# Fitting a minibinder to a phosphoribulokinase/uridine kinase domain

How do you get a small protein to settle on a surface that mixes charged and oily side chains? Covering the oily ones can favor binding, but every charge you bury along the way needs a partner to replace its water. That is our problem with this phosphoribulokinase/uridine kinase domain-containing protein from the Parcubacteria group.

Here is the target: MTIQEAVQQINFKLEEWGSSTNKLVVGIDGYTGVGKTTVLNQLAILNENILAVNQDDFLLSREATKNLLAKAKDRSQVFELENRDSKKIEDLVSAFRNGAEIYEMKVFNPVSGEIDILKSFNLSKKILVIEGVFMFHPKSLDHLWGRRIYLDGNIEEIDARRVKREKERWGKDYFPETRPDSYFRQVIIALRRYKDMYNPEELADLVLTI

And here is our 74-residue starting binder: QELDLTPEEFLRAIEGMSPDEAVEYLSETKGNENLIKYLLRLLEEGNDEEAQIVLQFLMRGKDPEDLEFYFALR

This is the structural model for those sequences.
Amino acid sequence: MTIQEAVQQINFKLEEWGSSTNKLVVGIDGYTGVGKTTVLNQLAILNENILAVNQDDFLLSREATKNLLAKAKDRSQVFELENRDSKKIEDLVSAFRNGAEIYEMKVFNPVSGEIDILKSFNLSKKILVIEGVFMFHPKSLDHLWGRRIYLDGNIEEIDARRVKREKERWGKDYFPETRPDSYFRQVIIALRRYKDMYNPEELADLVLTI
Amino acid sequence: QELDLTPEEFLRAIEGMSPDEAVEYLSETKGNENLIKYLLRLLEEGNDEEAQIVLQFLMRGKDPEDLEFYFALR
């Protein structure tokens, strides 16, 4: 289905689920590059009751992640389980469920690599939707969601588009495919392992194929 | 020191240049030429957020590994 068709179906389900639940918390999971961010951005425009949150706000600082990678026996596990501040996400969800109206915290700045952006979350909204990767991981965030949405796609086609984009960015100095320890490669390893081990689509209340 | 150019200011600075001339104008390092061409495309497409990130890394001479980190998470 198209992105627009997915947005309409998700919005219908969010309103349906929200009609019987005060302060609905939804996780959107899917393989990186499938379209999660685009879907969530369009949902937030379409429906004023939605507080849209990107998991990337809760990344550790670039320095903290590099330190974890330097010590790691398996670098892909850092991207799977360790490079995000799960406590901040848990605290945000708890504040939302407890009826807070405004919640402020410092979040990850992709330019500086520091945790230095002060962000204000309007928790008076009725539906909290967080999108990201590994969202239904049993060792991490799976316990947070009142409802679970999985966006499915052709992984080989998605990975091919990402490889093409990286080759375009780097040209003849292209490193991600030629370096097994690259950040790009280690993220792909973790994402494929997650999908194979835990079948996150089977945990979802709604599965859409984009 | 770095130039804090907006995407629009950068386009004006390179007005009339070929892509290769813009690469030479911006940087001493030939290793960045594909990233500069990528920046020019982002500006043409109106992707101002990513263009600002790439431009700041290029102008400040930041380590390309930091851009790899940024792109790996996207």
């Amino acid at each position: 289905m198209t992105i627009q068709e997915a947005v309409q179906q998700i919005n219908f389900k969010l309103e349906e689920w929200g009609s019987s639940t005060n302060k609905l918390v939804v996780g959107i999971d899917g393989y990186t590059g499938v379209g999660k961010t685009t879907v969530l951005n369009q949902l937030a425009i379409l429906n004023e009751n939605i507080l849209a949150v990107n998991q990337d706000d809760f990344l550790l600082s670039r320095e903290a992640t590099k330190n974890l990678l330097a010590k790691a026996k398996d670098r892909s596990q850092v991207f799977e389980l360790e490079n995000r501040d799960s406590k901040k996400i848990e605290d945000l969800v708890s504040a939302f469920r407890n009826g807070a109206e405004i919640y402020e915290m410092k979040v990850f700045n992709p330019v500086s690599g520091e945790i230095d952006i002060l962000k204000s979350f309007n928790l008076s909204k009725k539906i909290l939707v967080i999108e990201g990767v590994f969202m239904f991981h049993p060792k991490s965030l799976d316990h947070l969601w009142g409802r679970r949405i999985y966006l499915d796609g052709n992984i080989e086609e998605i990975d091919a588009r990402r490889v093409k984009r990286e080759k375009e960015r780097w040209g003849k100095d292209y490193f991600p495919e030629t370096r097994p320890d690259s950040y790009f490669r280690q993220v792909i390893i973790a994402l494929r392992r997650y999908k194979d081990m835990y079948n996150p689509e089977e945990l979802a209340d709604l599965v859409l194929t984009i | 020191q770095e130039l804090d150019l907006t995407p629009e200011e950068f386009l004006r600075a390179i007005e009339g240049m070929s892509p290769d001339e813009a690469v030479e104008y911006l940087s001493e390092t030939k290793g960045n030429e594909n990233l500069i061409k990528y920046l020019l495309r982002l500006l043409e497409e109106g992707n101002d957020e990513e263009a600002q990130i790439v431009l700041q890394f290029l102008m400040r001479g930041k380590d390309p590994e930091d851009l790899e980190f940024y792109f790996a998470l996207r």

Every structure and every effect on binding here is a computer's judgment of a predicted interface, with nothing measured. Each round alters the best design so far, which we call the parent sequence.

## The binder's helices 3, 4 and 5

Round one, L35I/E65R, against the target: a probable wash. We reshape a side chain in helix 3 and reverse a charge in helix 5. Neither the starting binder nor this variant docks convincingly, so we have no contacts to interpret.

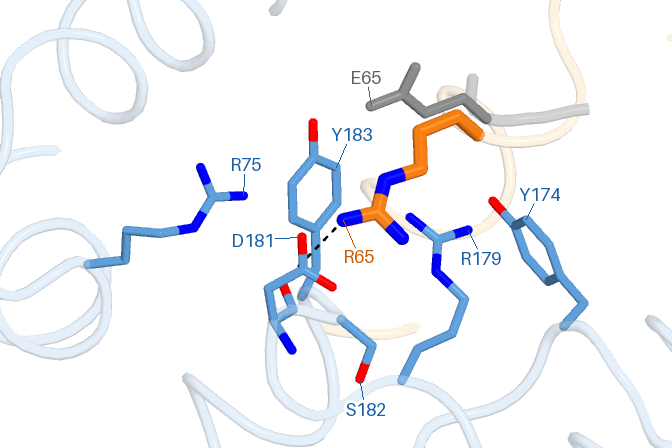
E65R with target Arg179 and Tyr183; close-ups show the old side chain gray, the new one orange and target residues blue. Each close-up shows one of several predicted models, with close polar atoms joined by dashes; the discussion ignores those that don't recur across predictions.

When you put I53Q/Q56E/L67F into the binder, predicted affinity falls. Helix 4 becomes more polar and helix 5 gains a ring, but with the placement still uncertain, we cannot say why that hurts.

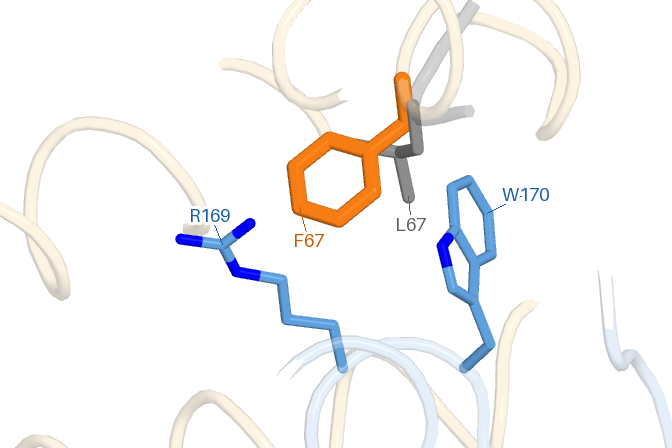
L67F with target Arg169 and Trp170.

The predicted effect of R41Y/F57Y on binding is neutral. Tyrosines in helices 3 and 4 remove a charge and add hydroxyls, yet no dependable complex emerges.

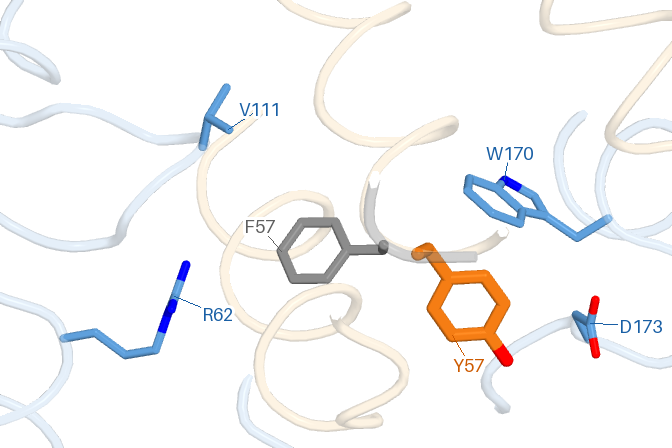
F57Y with target Val111, Trp170 and Asp173.

Next, K62L/E65I/D66I: a probable impairment. Charges in helix 5 and the preceding loop give way to hydrocarbon, and the binder remains unplaced.

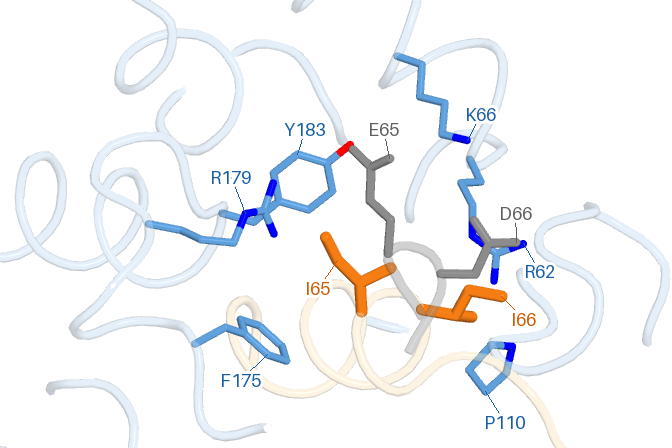
D66I and E65I with target Arg62, Lys66 and Tyr183.

With Y38Q/Q56M/F71R in the binder, expected affinity drops. Helices 3 and 5 each lose a ring and helix 4 gains a methionine. Again, no trustworthy contacts explain the result.

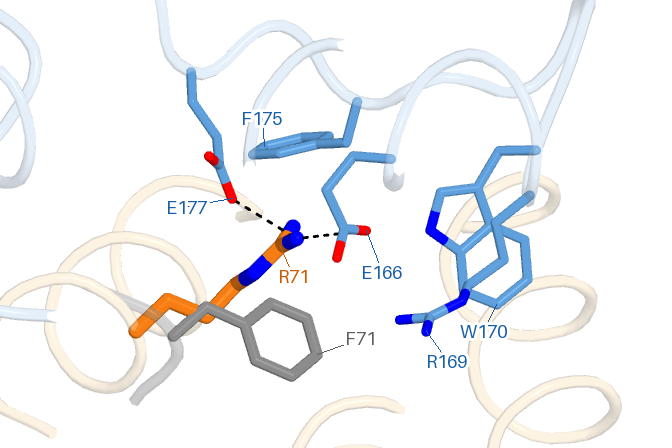
F71R with target Glu166, Arg169 and Trp170.

The computed effect of I53L/Y70D/L73F is negative. We reshape an oily residue in helix 4, put an acid and a larger side chain into helix 5, and still have no reliable docking. Our parent remains the starting sequence.

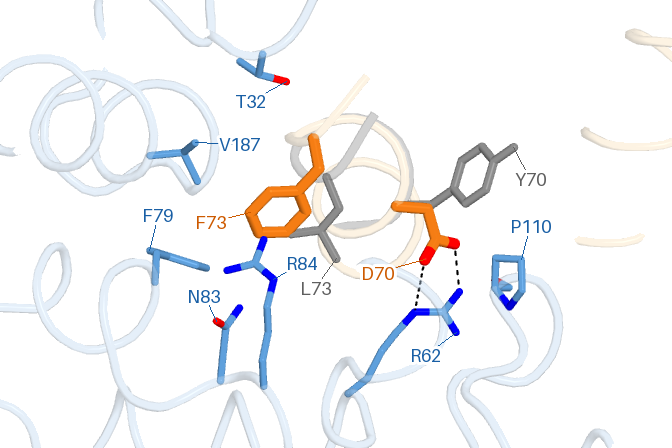
L73F and Y70D with target Phe79, Arg84 and Pro110.

Now F57M/P64R: a large predicted improvement, and our new parent. A credible complex appears. In helix 4, Met57 rests against target Val111. At the start of helix 5, Arg64 lies against target Trp170 and forms a salt bridge with target Asp173.

Flexible methionine may mold around a valine better than a rigid ring does, while arginine can serve both an aromatic neighbor and an acidic one. The changes arrive together, so they share the credit.

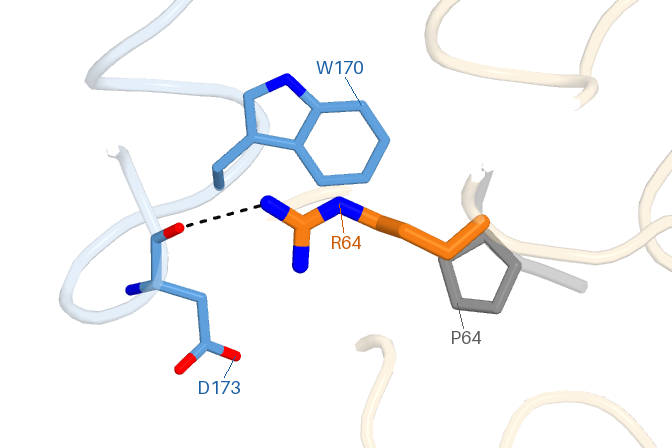
P64R with target Trp170 and Asp173.

When you introduce I53Q/R74Q, predicted affinity falls steeply and the docking becomes unreliable. In the parent, Ile53 in helix 4 covers target Pro110 and Val111, whereas the terminal Arg74 only grazes target Thr32, Gly33 and Arg162. A polar amide on that oily patch is the likelier problem.

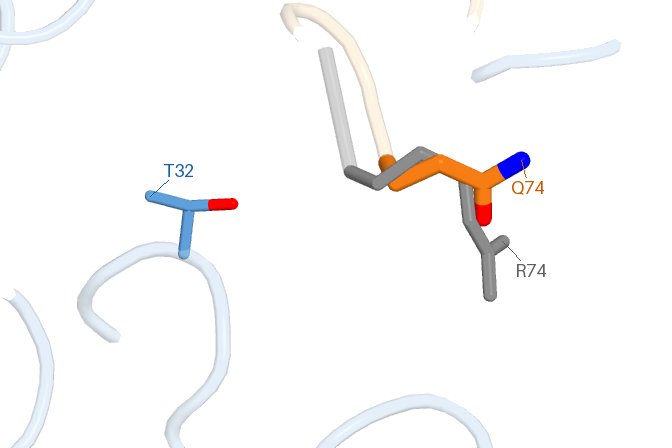
R74Q with target Thr32.

The modelled effect of N34L/K62M/A72Y is strongly negative, and the defined complex is lost. The parent's Asn34 touches target Trp170, its Lys62 hydrogen-bonds to the backbone of target Ser112, and its Ala72 nestles against target Tyr183 and Phe184. Methionine's side chain cannot donate that bond, and tyrosine may be too big for the alanine's space.

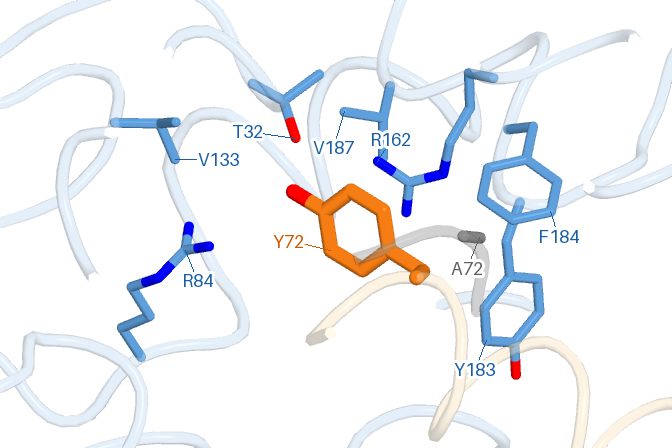
A72Y with target Arg162, Tyr183 and Phe184.

Then Y38W/Q56L/Y70I: probably a severe impairment, again leaving the placement uncertain. The parent's Tyr38 leans on and hydrogen-bonds to target Arg169, its Gln56 meets target Val111, and its Tyr70 meets target Pro110. Losing a hydroxyl, an amide or a flat ring could each spoil the fit.

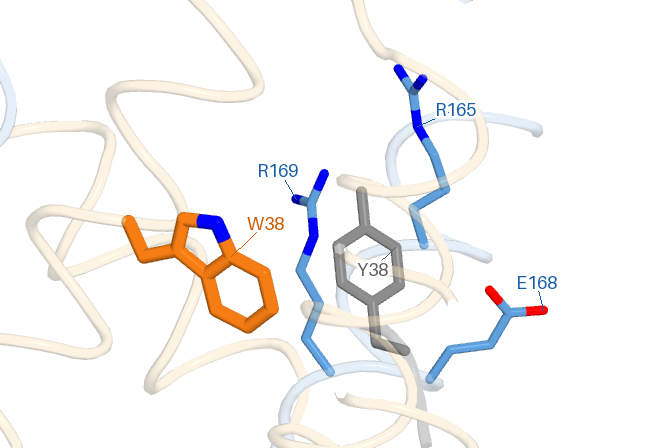
Y38W, laid onto the parent's pose, with target Arg165, Glu168 and Arg169.

## Along helix 5 and beyond

When you put in A13I/L67F/F69L, predicted affinity rises, and this becomes the parent. Ile13 in helix 1, like the alanine before it, has no lasting target contact. Phe67 takes over leucine's contact with target Trp170. The binder's smaller Leu69 keeps target Thr65, Lys66, Phe79 and Tyr183, but lets go of the target's Arg62 and Leu69.

Meanwhile, target Lys66 switches its salt bridge from binder Glu65 to Asp63. Helix 5 may be seating more comfortably, though we cannot single out one change.

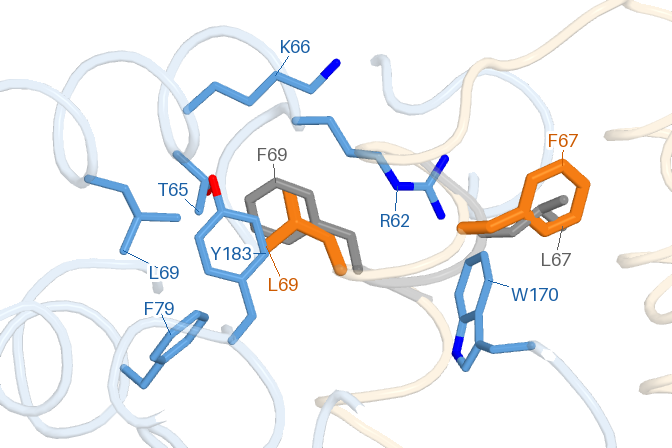
F69L and L67F with target Lys66, Phe79, Trp170 and Tyr183.

The expected effect of L35I/Y70F is neutral, so the parent stays. Binder residue 35 shifts from target Arg169 to Trp170, and Tyr38 gains a hydrogen bond to target Arg165. Phe70 still meets target Pro110, suggesting that the hydroxyl there is dispensable.

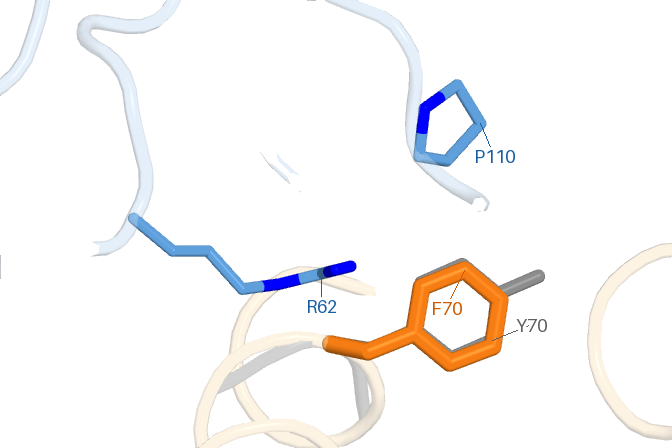
Y70F with target Arg62 and Pro110.

## Helix 3, the loops and their surroundings

N34E/R74Q against this target: a probable wash, and we keep the parent. Glu34 retains the contact with target Trp170 and reaches Asp173. Gln74 replaces arginine's glancing contacts with a backbone hydrogen bond to target Thr32.

Binder Tyr38 gains target Glu166 and Trp170, but binder Arg64 and Phe67 leave Trp170, and Phe71 leaves target Arg169. These shifts may cancel. Since R74Q is tolerated here, I53Q looks more responsible for the earlier collapse.

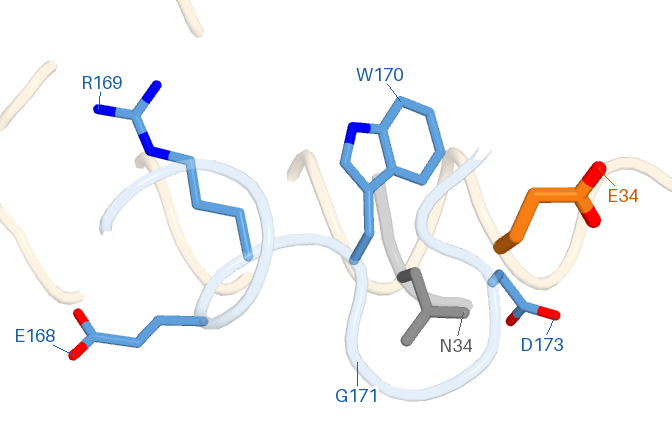
N34E with target Trp170, Gly171 and Asp173.

When you put L35D/K62F into the binder, computed affinity plunges. Leu35 lay along target Arg169, but the short, charged Asp35 holds no lasting contact. Phe62 still touches target Ser112, without lysine's hydrogen bond.

The salt bridges from binder Glu50 to target Arg169 and binder Asp63 to target Lys66 also vanish, as does Phe67's contact with target Trp170. Either change could be unsettling the wider interface.

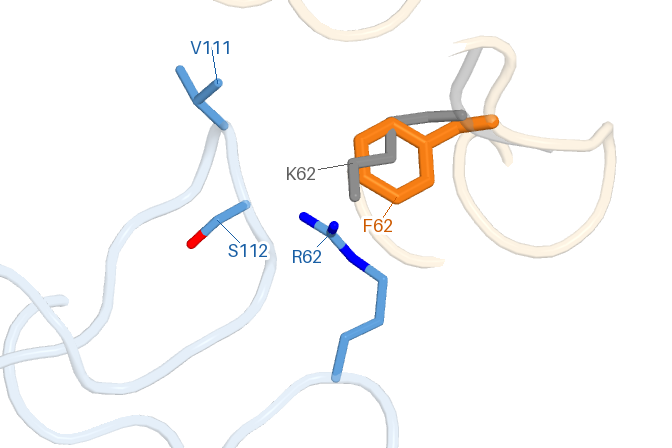
K62F with target Arg62, Val111 and Ser112.

The predicted effect of N34E/N47E/R60Q is neutral, leaving the parent in place. Glu34 meets target Trp170 and Gly171, while loop residue 47 stays out of the interface. Arg60 in helix 4 rested on target Val111; the shorter Gln60 only brushes it and Ser112. Binder Tyr38 picks up target Glu168, but Arg74 drifts near the like-charged target Arg169, perhaps offsetting any gain.

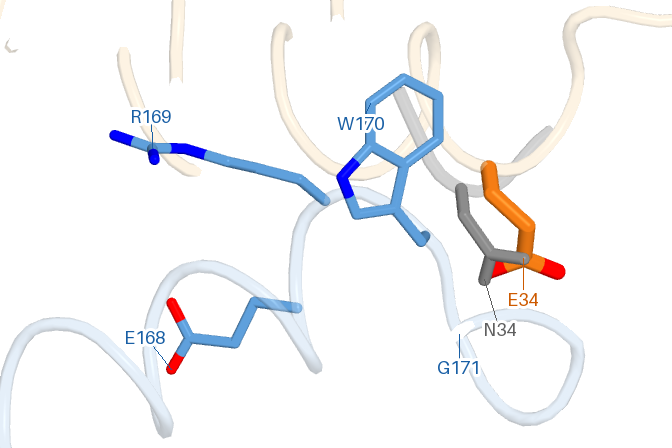
N34E with target Arg169, Trp170 and Gly171.

Now R12E/L35I/R74Q: probably no difference, so we carry none forward. Binder residue 12 has no stable target contact with either charge. Ile35 again moves to target Trp170, Gln74's backbone bonds to target Thr32, and Tyr38 meets target Glu168. Binder Glu45 gains a salt bridge with target Arg165 but also approaches Glu168, so attraction and repulsion may balance.

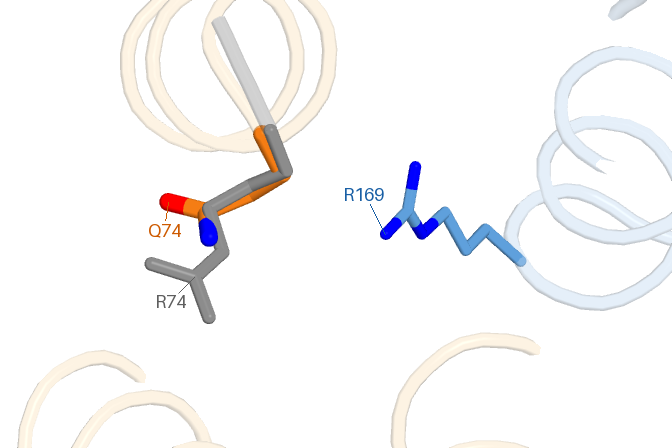
R74Q with target Arg169.

When you introduce K30F/N34E/R74Q, predicted affinity rises, giving us a new parent. Glu34 adds target Asp173 to asparagine's Trp170 contact, and Gln74 again bonds through its backbone to target Thr32.

That pair alone was neutral on the same parent, which points to K30F in this combination. Yet neither Lys30 nor Phe30, in helix 2, steadily touches the target. The contacts don't explain the gain; an effect on the binder's own fold is one possibility.

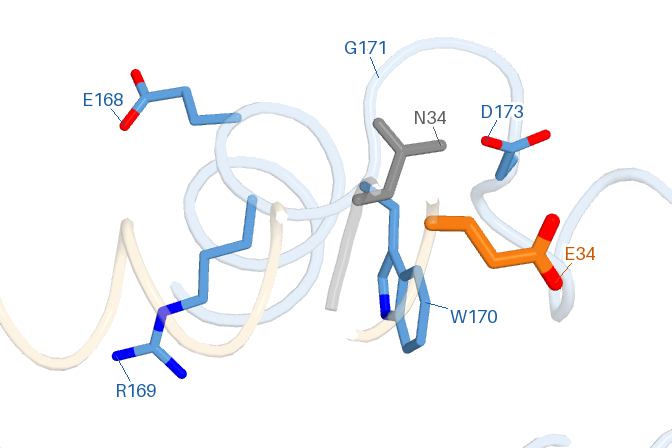
N34E with target Glu168, Trp170 and Asp173.

## The whole interface

Our best design carries A13I, K30F, N34E, F57M, P64R, L67F, F69L and R74Q, and is predicted to bind far better than the start.

Here is its sequence: QELDLTPEEFLRIIEGMSPDEAVEYLSETFGNEELIKYLLRLLEEGNDEEAQIVLQMLMRGKDREDFELYFALQ

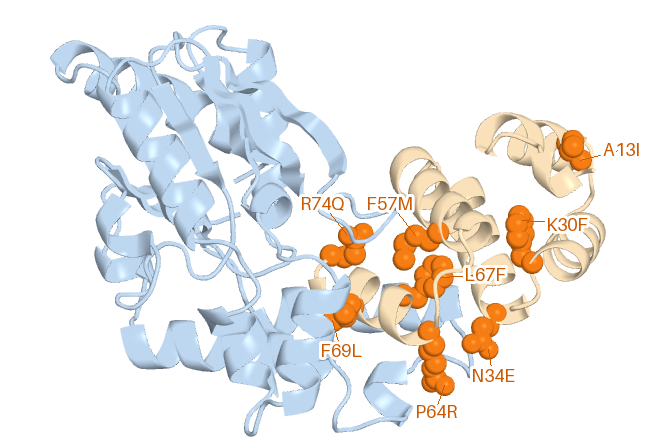
The final complex, with target pale blue, binder pale orange and changed side chains as orange spheres.

So what does this target want? At its Pro110 and Val111, the predictions favor oily cover from binder Ile53 and Met57, with a ring at position 70. Beside them, they favor a hydrogen-bond donor, Lys62, for the target's Ser112 backbone.

Around target Arg169 and Trp170, they favor leucine or isoleucine at binder position 35, and tyrosine at 38 for both contact and hydrogen bonding. Around target Phe79, Tyr183 and Phe184, they favor the binder's Leu69, Leu73 and small Ala72.

Complementary charges complete the modelled interface: binder Arg41 with target Glu168, Glu45 with target Arg169, Asp63 and Asp66 with target Lys66, and Glu68 with target Arg179. Binder Arg64 now sits near Arg179, without its earlier salt bridge, so even a promising contact can be temporary.

The predictions argue against polar side chains at 53, an acid at 35, oily replacements for Lys62, and extra bulk at 38 or 72. Each of those came with other changes, so treat them as informed cautions.